Target, human-type calmodulin 3 from vertebrates: QADQLTEEQIAEFKEAFSLFDKDGDGTITTKELGTVMRSLGQNPTEAELQDMINEVDADGNGTIDFPEFLTMMARKMKDTDSEEEIREAFRVFDKDGNGYISAAELRHVMTNLGEKLTDEEVDEMIREADIDGDGQVNYEEFVQMMTAK
Starting binder, an antibody Fv given as VH then VL: VH: QVQLPESGPRLVKPSETLSLTCSVSGESISGELDMFTWIRQHPGKGLEWIGNIYPIGYTQYSPSLKTRLTISIDTSKNQFYLRLNSATAADTAVYYCARSRPQLYSGALIFYFMDVWGQGTTVTVSS VL: DIVMTQSPLSLPVTPGEPASISCRSSQSVVKHNRYSVLDWYLQKPGQSPQLLIYLASNRASGVPDRFSGSGSGTYFTLKISRVEAEDVGVYYCMQDLHTPYTFGQGTKVEIK

Modelled complex:
Amino acid sequence: QADQLTEEQIAEFKEAFSLFDKDGDGTITTKELGTVMRSLGQNPTEAELQDMINEVDADGNGTIDFPEFLTMMARKMKDTDSEEEIREAFRVFDKDGNGYISAAELRHVMTNLGEKLTDEEVDEMIREADIDGDGQVNYEEFVQMMTAK
Amino acid sequence: QVQLPESGPRLVKPSETLSLTCSVSGESISGELDMFTWIRQHPGKGLEWIGNIYPIGYTQYSPSLKTRLTISIDTSKNQFYLRLNSATAADTAVYYCARSRPQLYSGALIFYFMDVWGQGTTVTVSS
Amino acid sequence: DIVMTQSPLSLPVTPGEPASISCRSSQSVVKHNRYSVLDWYLQKPGQSPQLLIYLASNRASGVPDRFSGSGSGTYFTLKISRVEAEDVGVYYCMQDLHTPYTFGQGTKVEIK
Repeated sequence: QADQLTEEQIAEFKEAFSLFDKDGDGTITTKELGTVMRSLGQNPTEAELQDMINEVDADGNGTIDFPEFLTMMARKMKDTDSEEEIREAFRVFDKDGNGYISAAELRHVMTNLGEKLTDEEVDEMIREADIDGDGQVNYEEFVQMMTAK
Repeated sequence: QVQLPESGPRLVKPSETLSLTCSVSGESISGELDMFTWIRQHPGKGLEWIGNIYPIGYTQYSPSLKTRLTISIDTSKNQFYLRLNSATAADTAVYYCARSRPQLYSGALIFYFMDVWGQGTTVTVSS
Repeated sequence: DIVMTQSPLSLPVTPGEPASISCRSSQSVVKHNRYSVLDWYLQKPGQSPQLLIYLASNRASGVPDRFSGSGSGTYFTLKISRVEAEDVGVYYCMQDLHTPYTFGQGTKVEIK
């Protein structure tokens, strides 16, 4: 997971972490995580922060060491990159910029992204996304559904 | 299979720098999240944690030694190092190096256990 | 600093009999409301320490099943169900949750 970060990213994260690592003991508090991420130009929501904190400190009163921080950031960066990449693929077909594309276009994008989904799986996802049956799909909600576990 | 021989001068004069090398054999130290540790044991006493380093260069130091202590790593030589400046007789001890592999739990949660230790090297600080 | 206190400090044993060593931490060593970050090491005479137990209760690779660890929070126990001559040495508990990482004073186990 942390091995998916570039050397430049690791150096940037190391520098940010060290600024909050009081006394140089190799940890930051879970309460500081949001501030560290914002110093790196990230803007996590409160829900995102809580999810990240829950991965290492469910009661929110502990610490995060540097390997844990790198692993958290690597996972967050991967999720963000994947989500934006999917949005860009959908935007190609949203000519009027209203956030909707046809179900046929949605299927085409899913195929081009190299997903290993059966036709039946794609059909089911499209049916869930096309609530009023007019053949137009809100792809922002679809992207969120795809990237949720 | 993995071995961690420690090496360096066995006698150090007071006020000089105590310098030790841990050579890692049987595996590469290029794993970014492996942890490498220095431990010492004073004569007739228990174990004392000195500090650790990850190959990415991040360190953690015992607060009591921090102002005199540098731990560094050279992945191309498969070695990591201890430097303790301004040595005193209180630094006389057996010095061990150790390796811990990360054990990933629940997503980002990581634990370390010193599962490989060197044989130890005795350093005496004396005039 | 977290102080780790072992009891007893000296434990003479008869081969074949059980032995028990306790370790108390001055504050909780639990992470994620679940994992007690408490390890046990054995230093046999003339040797380097070796890992026996990690996370309070898990045996390290190659450690005989006569060794078991238990406990949570601030109180931990290492048990040897039937002591063998090769089990002599100094046993240390260690917390590695909060820096500085700290060891107990050691418990010297010897054949009487």

Residues are numbered sequentially along each chain shown. Nothing here has been tested at the bench: the structures are modelled, and so is every verdict on binding.

The antibody sits on the front part of calmodulin, a calcium-sensing protein. The site mixes greasy residues (A2, I10, F17, V56, F66, P67, L70, M72) with acidic ones (D3, D25, D57, D59, D65, E68) and a few basic ones, such as K14 and R75. In the starting design, heavy-chain L33, Y54, I56, Y58, L109, I110 and Y112 cover much of the greasy surface. Light-chain K31 pairs its charge with calmodulin's E68, while light-chain H32, N33 and T99 reach its loops around D57, D59 and D25.

The starting design is the first template. Each mutant is judged against the current template and replaces it only if predicted to bind better.

### Trial 1: Y58H + I110Y + N33L

Q: Heavy-chain Y58H is in CDR-H2, heavy-chain I110Y in CDR-H3 and light-chain N33L in CDR-L1. How does this triple mutant compare with the template?

A: Predicted binding is weaker, so the template stays. Y58 lies against calmodulin's K14, F17, G26 and F66 and hydrogen-bonds to D21; I110 covers P67 and E68; N33 touches D59. The mutant's own contacts can't be modelled reliably. One plausible cost is replacing polar N33 with greasy leucine beside an acid, but the three substitutions can't be separated.

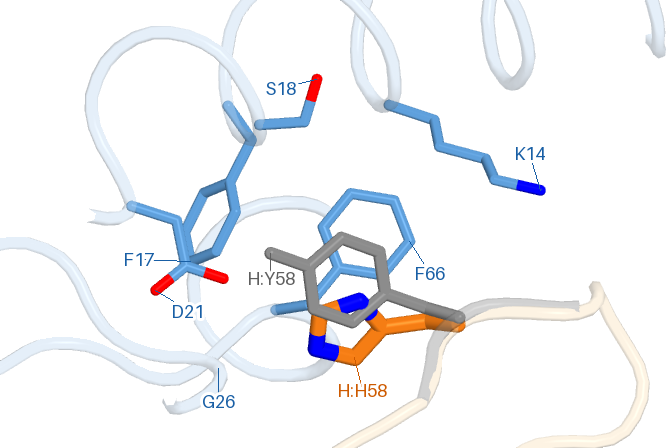
Heavy-chain Y58H, old side chain gray and new one orange, laid onto the earlier pose near calmodulin's K14, D21 and F66 in blue. Each close-up shows one of several predicted models, with close polar atoms joined by dashes; the description keeps to bonds found in a majority of the models.

### Trial 2: S106Y + T99H

Q: What happens when heavy-chain S106Y, in CDR-H3, joins light-chain T99H, in CDR-L3?

A: This mutant also has weaker predicted binding, and the template is kept. S106 only grazes calmodulin's E55, whereas T99 hydrogen-bonds to the backbone of D25. The new contacts are uncertain. Perhaps the much larger tyrosine is hard to fit at 106, though T99H could equally be to blame.

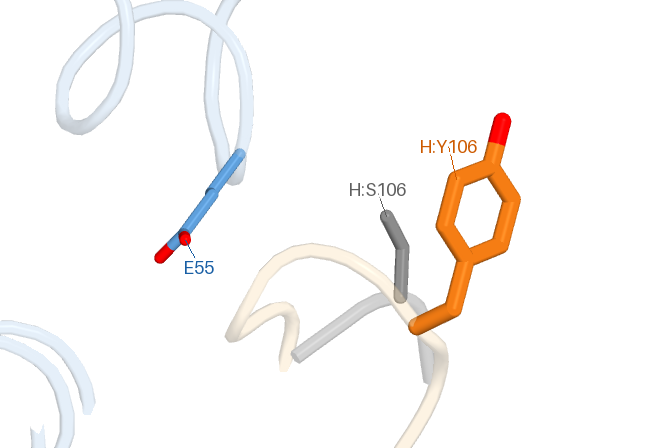
Heavy-chain S106Y laid onto the earlier pose, with calmodulin's E55.

### Trial 3: G57N + L109I + N33H

Q: Heavy-chain G57N (CDR-H2), heavy-chain L109I (CDR-H3) and light-chain N33H (CDR-L1) arrive together. Better or worse?

A: Stronger predicted binding makes this mutant the new template. N57 gains a backbone hydrogen bond to calmodulin's K14, and I109 keeps L109's contact with V56. H33 still touches D59, adds N61 and hydrogen-bonds to D57. Heavy-chain Y58 loses its contacts with F17, G26 and D21, so the gain has a price. A polar ring probably suits the acidic loop at 33, but the three share the credit.

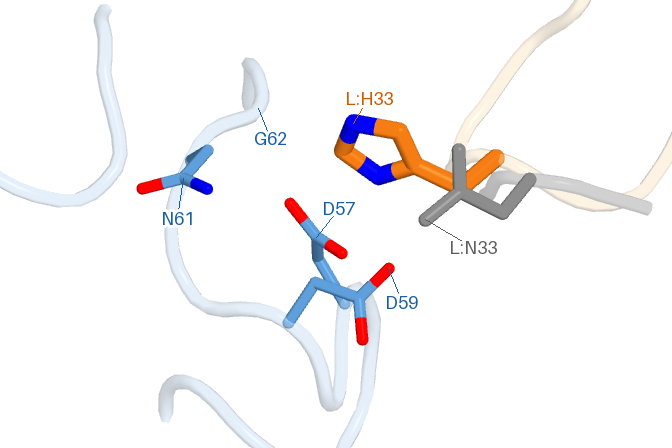
Light-chain N33H, with the old binder laid onto the new pose, near calmodulin's D57, D59 and N61.

### Trial 4: Y58E + S106F

Q: Can heavy-chain Y58E, in CDR-H2, work alongside heavy-chain S106F, in CDR-H3?

A: Predicted binding is much weaker, and the template stands. Y58 now rests on calmodulin's K14 and F66, while S106 still only grazes E55. No reliable pose shows what replaces them. Glutamate could in principle attract K14, but it gives up the aromatic ring beside F66, a likely loss. The share due to S106F is unknown.

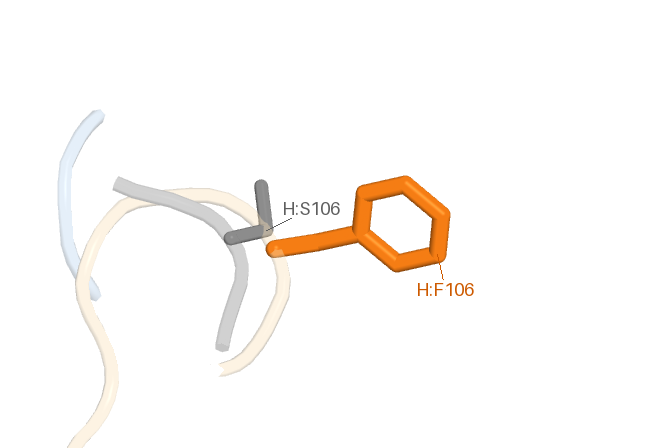
Heavy-chain S106F laid onto the earlier pose, where no calmodulin residue is close enough to be drawn.

### Trial 5: I109N

Q: What does a single substitution, heavy-chain I109N in CDR-H3, do by itself?

A: It makes predicted binding weaker, and the template doesn't change. N109 still touches calmodulin's V56 and even gains a hydrogen bond to the backbone of E55, while light-chain H33 loses N61. With only one substitution, the result belongs to position 109: a polar side chain probably suits greasy V56 less well than isoleucine does.

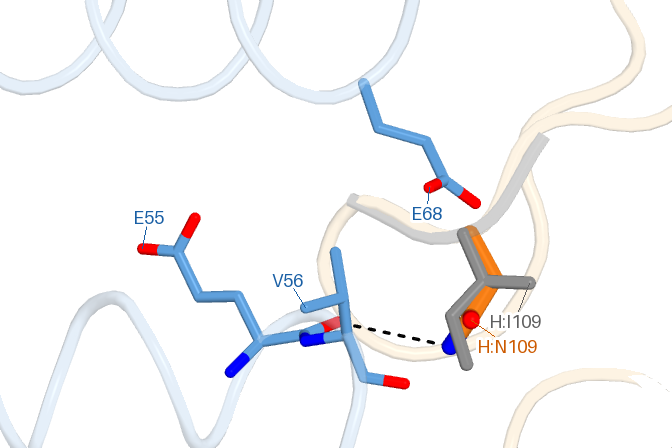
Heavy-chain I109N near calmodulin's E55, V56 and E68.

### Trial 6: L33F + K31P

Q: Heavy-chain L33F is in CDR-H1 and light-chain K31P in CDR-L1. Does the pair help?

A: No; predicted binding falls far below the template's, which remains. L33 covers calmodulin's A2 and P67, and K31 forms salt bridges with D65 and E68. The mutant's contacts are unclear, but proline has no charge to offer those acids, a likely part of the loss. What L33F contributes stays open.

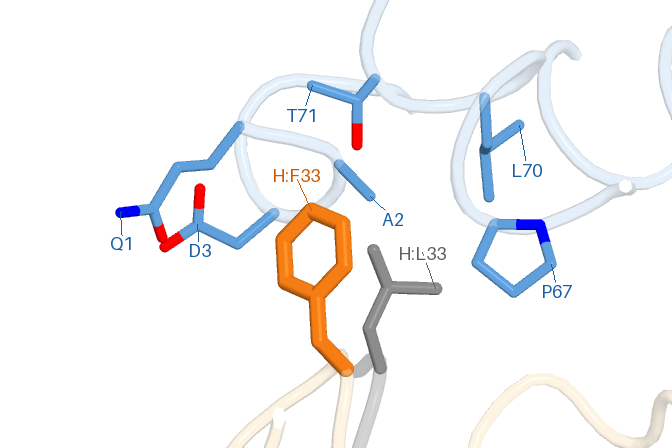
Heavy-chain L33F laid onto the earlier pose, near calmodulin's A2, D3 and P67.

### Trial 7: I56V + N57G + S106N

Q: How does a mutant with heavy-chain I56V and N57G, both in CDR-H2, and S106N, in CDR-H3, fare?

A: Its predicted binding is weaker, so nothing carries forward. I56 covers calmodulin's I10 and F66, and both I56 and N57 make backbone hydrogen bonds to K14. S106 merely brushes E55. Valine is greasy but smaller, so it may fill the space by I10 and F66 less fully. N57G also undoes an earlier substitution, and the model can't say which change matters most.

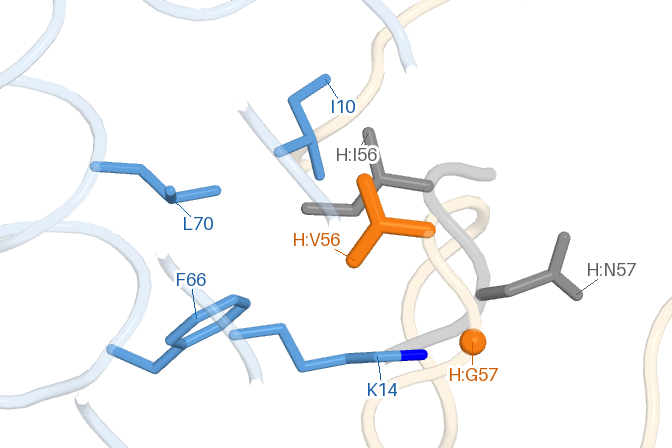
Heavy-chain I56V and N57G near calmodulin's I10, K14 and F66.

### Trial 8: E32F + Q60R + S106G

Q: Heavy-chain E32F (CDR-H1), Q60R (CDR-H2) and S106G (CDR-H3) are combined. What is the result?

A: Predicted binding is stronger, and the mutant becomes the template. E32 sits against calmodulin's D3, acid facing acid; F32 removes that likely repulsion and touches A2, D3 and I10. R60, like Q60, only skims D25 and G26, and G106, like S106, only skims E55. The clearest contact change is at 32, yet the trial doesn't isolate it.

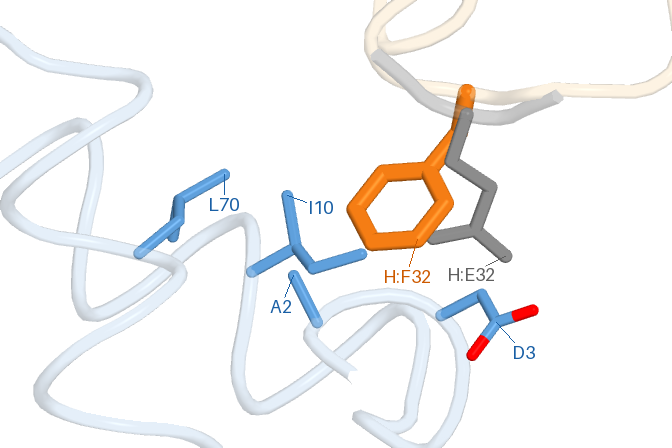
Heavy-chain E32F near calmodulin's A2, D3 and I10.

### Trial 9: R101N + L104H

Q: Two heavy-chain CDR-H3 substitutions, R101N and L104H, lie at the edge of the interface. Do they matter?

A: They do, together: predicted binding is stronger, and this is the new template. The contacts don't explain why. Neither R101 nor N101 holds calmodulin steadily, and L104's faint touch on R75 disappears with H104. Elsewhere, hydrogen bonds from heavy-chain G107 to R75 and light-chain H32 to V56 are lost, while light-chain H33 gains contact with D57.

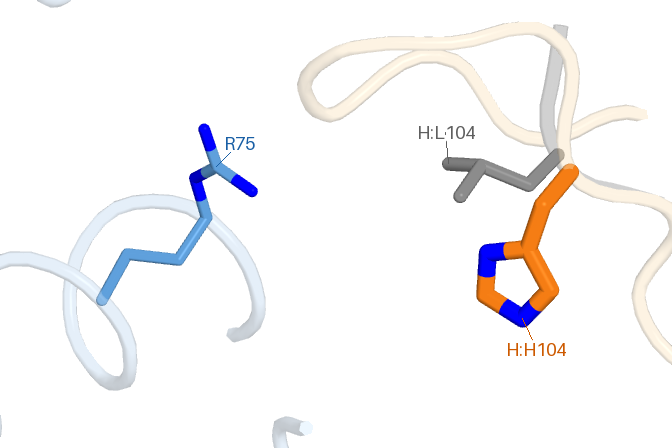
Heavy-chain L104H near calmodulin's R75.

### Trial 10: Y58F + Y112N + T99R

Q: Heavy-chain Y58F (CDR-H2) and Y112N (CDR-H3) are joined by light-chain T99R (CDR-L3). Is the new charge worth having?

A: Not in this company: predicted binding is much weaker, and the template holds. R99 gains a salt bridge with calmodulin's D25. F58 keeps F66 but leaves K14 for G26 and P67, and N112 loses Y112's contact with P67. Trading a large aromatic side chain for a small polar one at 112 probably hurts, though the blame can't be divided.

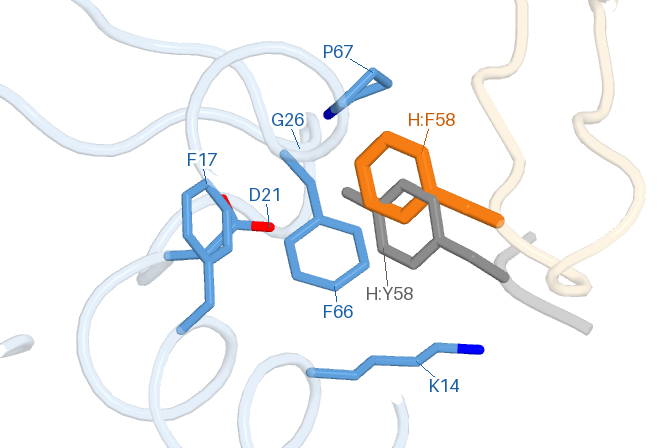
Heavy-chain Y58F near calmodulin's K14, D21 and F66.

### Trial 11: A108S + T99Y

Q: What if heavy-chain A108S, in CDR-H3, is paired with light-chain T99Y, in CDR-L3?

A: Predicted binding is essentially unchanged, and the template is retained. S108 keeps the backbone pairing with calmodulin's E55 and adds a hydrogen bond to it. Y99 still touches D25 but loses T99's hydrogen bonds there, and light-chain H98 loses its own. Gains and losses may simply cancel.

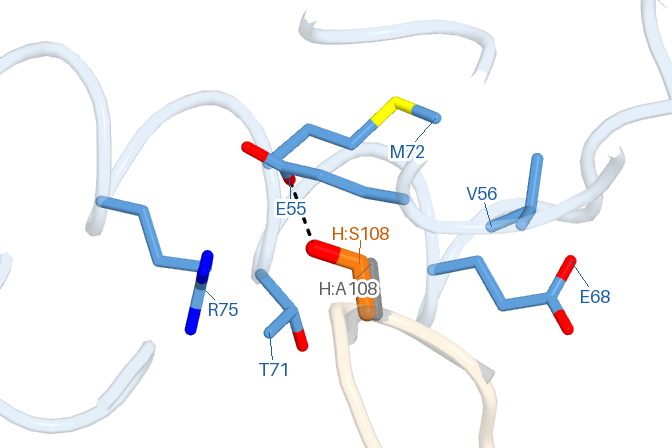
Heavy-chain A108S near calmodulin's E55, T71 and M72.

### Trial 12: F32V + Y112I + L97P

Q: Heavy-chain F32V (CDR-H1) and Y112I (CDR-H3) come with light-chain L97P (CDR-L3). Where does that leave the mutant?

A: Far behind the template, which is kept, in predicted binding. F32 touches calmodulin's I10, Y112 covers P67, and L97 has no steady contact. The new contacts are unreliable. Losing the aromatic ring at 112 is a reasonable suspect, but this trial alone can't clear or convict any of the three.

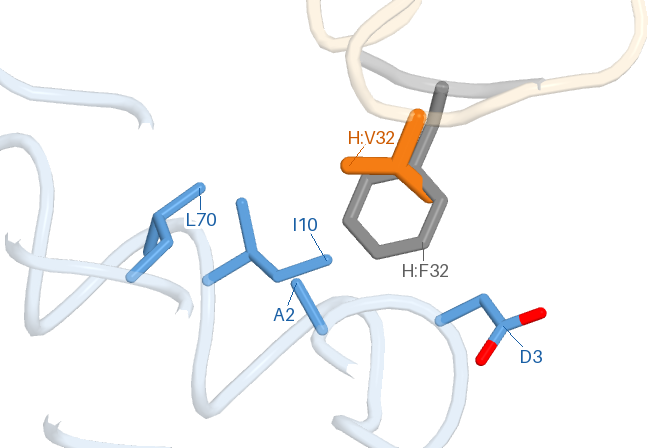
Heavy-chain F32V laid onto the earlier pose, near calmodulin's A2, D3 and I10.

### Trial 13: N57F + K31L

Q: Can greasy side chains serve at heavy-chain 57 (N57F, CDR-H2) and light-chain 31 (K31L, CDR-L1)?

A: Predicted binding is much weaker, so the template stays put. N57 now barely meets calmodulin's K14, but K31 holds salt bridges with D65 and E68. Leucine can't supply that charge, which probably accounts for some of the loss. The mutant's contacts are uncertain, and N57F may add to the damage.

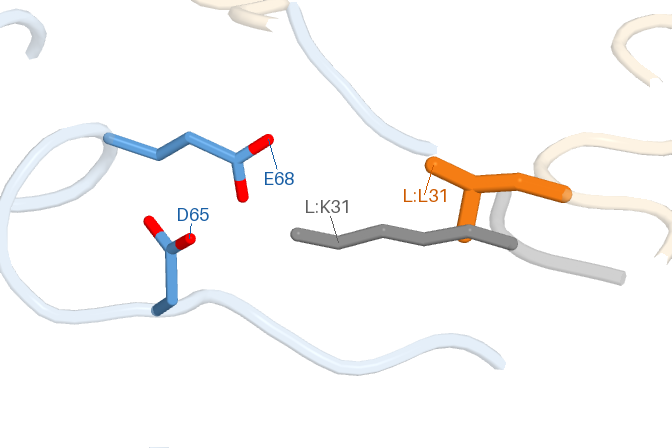
Light-chain K31L near calmodulin's D65 and E68.

### Trial 14: R60N + G107L + H33K

Q: Heavy-chain R60N (CDR-H2) and G107L (CDR-H3) meet light-chain H33K (CDR-L1). Does lysine suit the acidic loop?

A: This mutant has much weaker predicted binding, and the template survives. K33 hydrogen-bonds to calmodulin's N61 but gives up H33's contacts with D57 and D59, forming no salt bridge. N60 loses R60's touch on G26. L107 gains R75 and a backbone hydrogen bond to E55. The lost loop contacts may outweigh these gains, but the substitutions remain tangled.

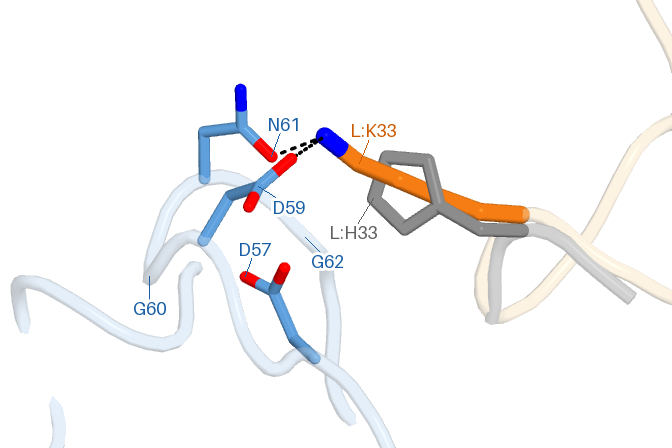
Light-chain H33K near calmodulin's D57, D59 and N61.

### Trial 15: F32V

Q: Heavy-chain F32V, in CDR-H1, returns without companions. What does it do alone?

A: It gives stronger predicted binding and becomes the template. V32 leaves calmodulin's I10 but touches A2 and D3 and adds a backbone hydrogen bond to D3, which may explain the gain. So the heavy loss in Trial 12 isn't explained by F32V alone; Y112I, L97P or the combination must be involved.

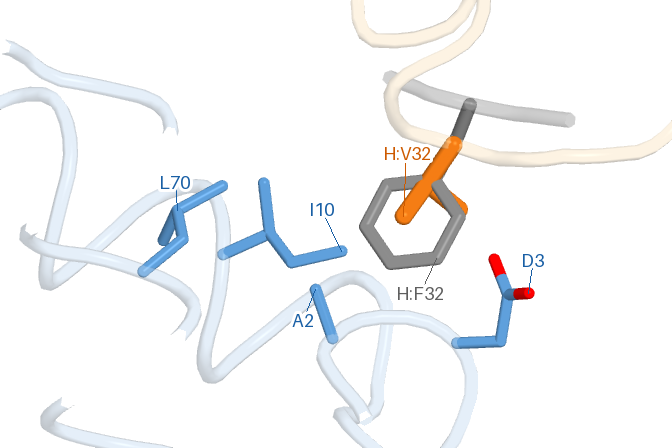
Heavy-chain F32V near calmodulin's A2, D3 and I10.

### Trial 16: G31A + L33N + A108P

Q: Heavy-chain G31A and L33N, in CDR-H1, accompany A108P, in CDR-H3. Is this mutant an advance?

A: Predicted binding is much weaker, and the template remains. N33 loses L33's hold on calmodulin's A2 and P67, a likely cost of putting a polar group where a greasy one sat. P108 touches more residues but loses the backbone pairing with E55, and V32 loses its hydrogen bond to D3. A31 makes no steady contact. No single substitution can be blamed.

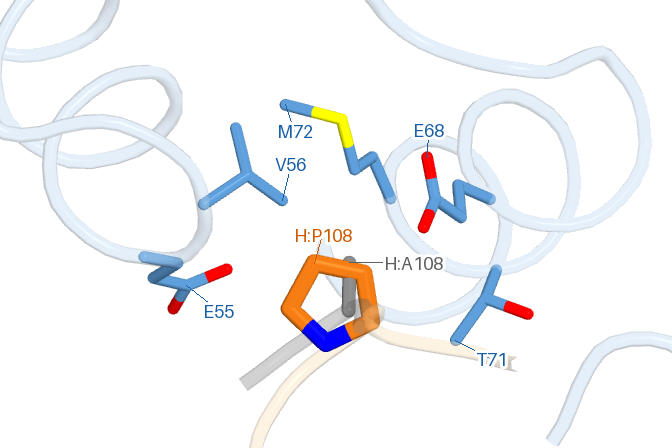
Heavy-chain A108P near calmodulin's E55, V56 and M72.

### The best design

The Trial 15 mutant is the overall best, with predicted binding far stronger than the starting design's. Its modelled interface deserves only moderate confidence. It carries heavy-chain E32V, G57N, Q60R, R101N, L104H, S106G and L109I, plus light-chain N33H.

Final design, VH then VL: VH: QVQLPESGPRLVKPSETLSLTCSVSGESISGVLDMFTWIRQHPGKGLEWIGNIYPINYTRYSPSLKTRLTISIDTSKNQFYLRLNSATAADTAVYYCARSNPQHYGGAIIFYFMDVWGQGTTVTVSS VL: DIVMTQSPLSLPVTPGEPASISCRSSQSVVKHHRYSVLDWYLQKPGQSPQLLIYLASNRASGVPDRFSGSGSGTYFTLKISRVEAEDVGVYYCMQDLHTPYTFGQGTKVEIK

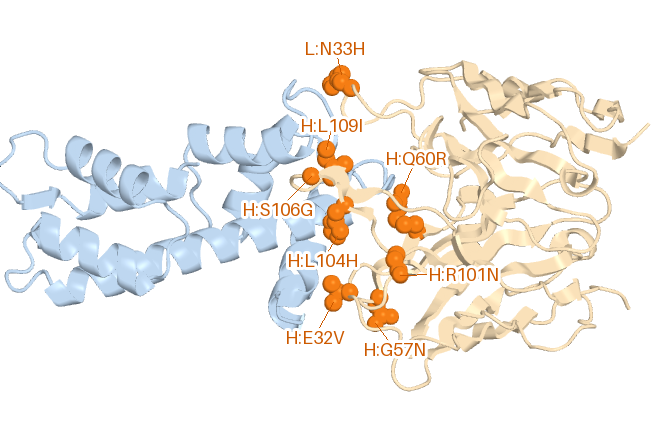
The whole final complex, with calmodulin pale blue, the binder pale orange and side chains that differ from the start as orange spheres.

### What this target wants from a binder

The predictions favor a greasy heavy-chain surface against calmodulin's A2, I10, V56, F66 and P67. Position 109 has the clearest evidence: isoleucine beats asparagine in a single swap. At 32, valine beats phenylalanine, also alone, and both avoid placing an acid beside D3. Leucine at 33, isoleucine at 56 and tyrosines at 58 and 112 look worth keeping, since every mutant changing them loses, except that each had companions.

On the light chain, a positive charge at 31 suits D65 and E68; both uncharged replacements come with large losses. Histidine at 33 suits the D57 and D59 loop better than lysine appears to, again in mixed trials. Threonine at 99 serves D25 well, and extra charge there brought no visible benefit.

What to avoid, as far as the predictions go, is a polar side chain facing V56, loss of the charge at light-chain 31, and bulk at heavy-chain 106, where glycine appears in a winning mutant and larger residues only in losing ones. The benefit of R101N + L104H is real in the model but unexplained, so it makes a poor general rule.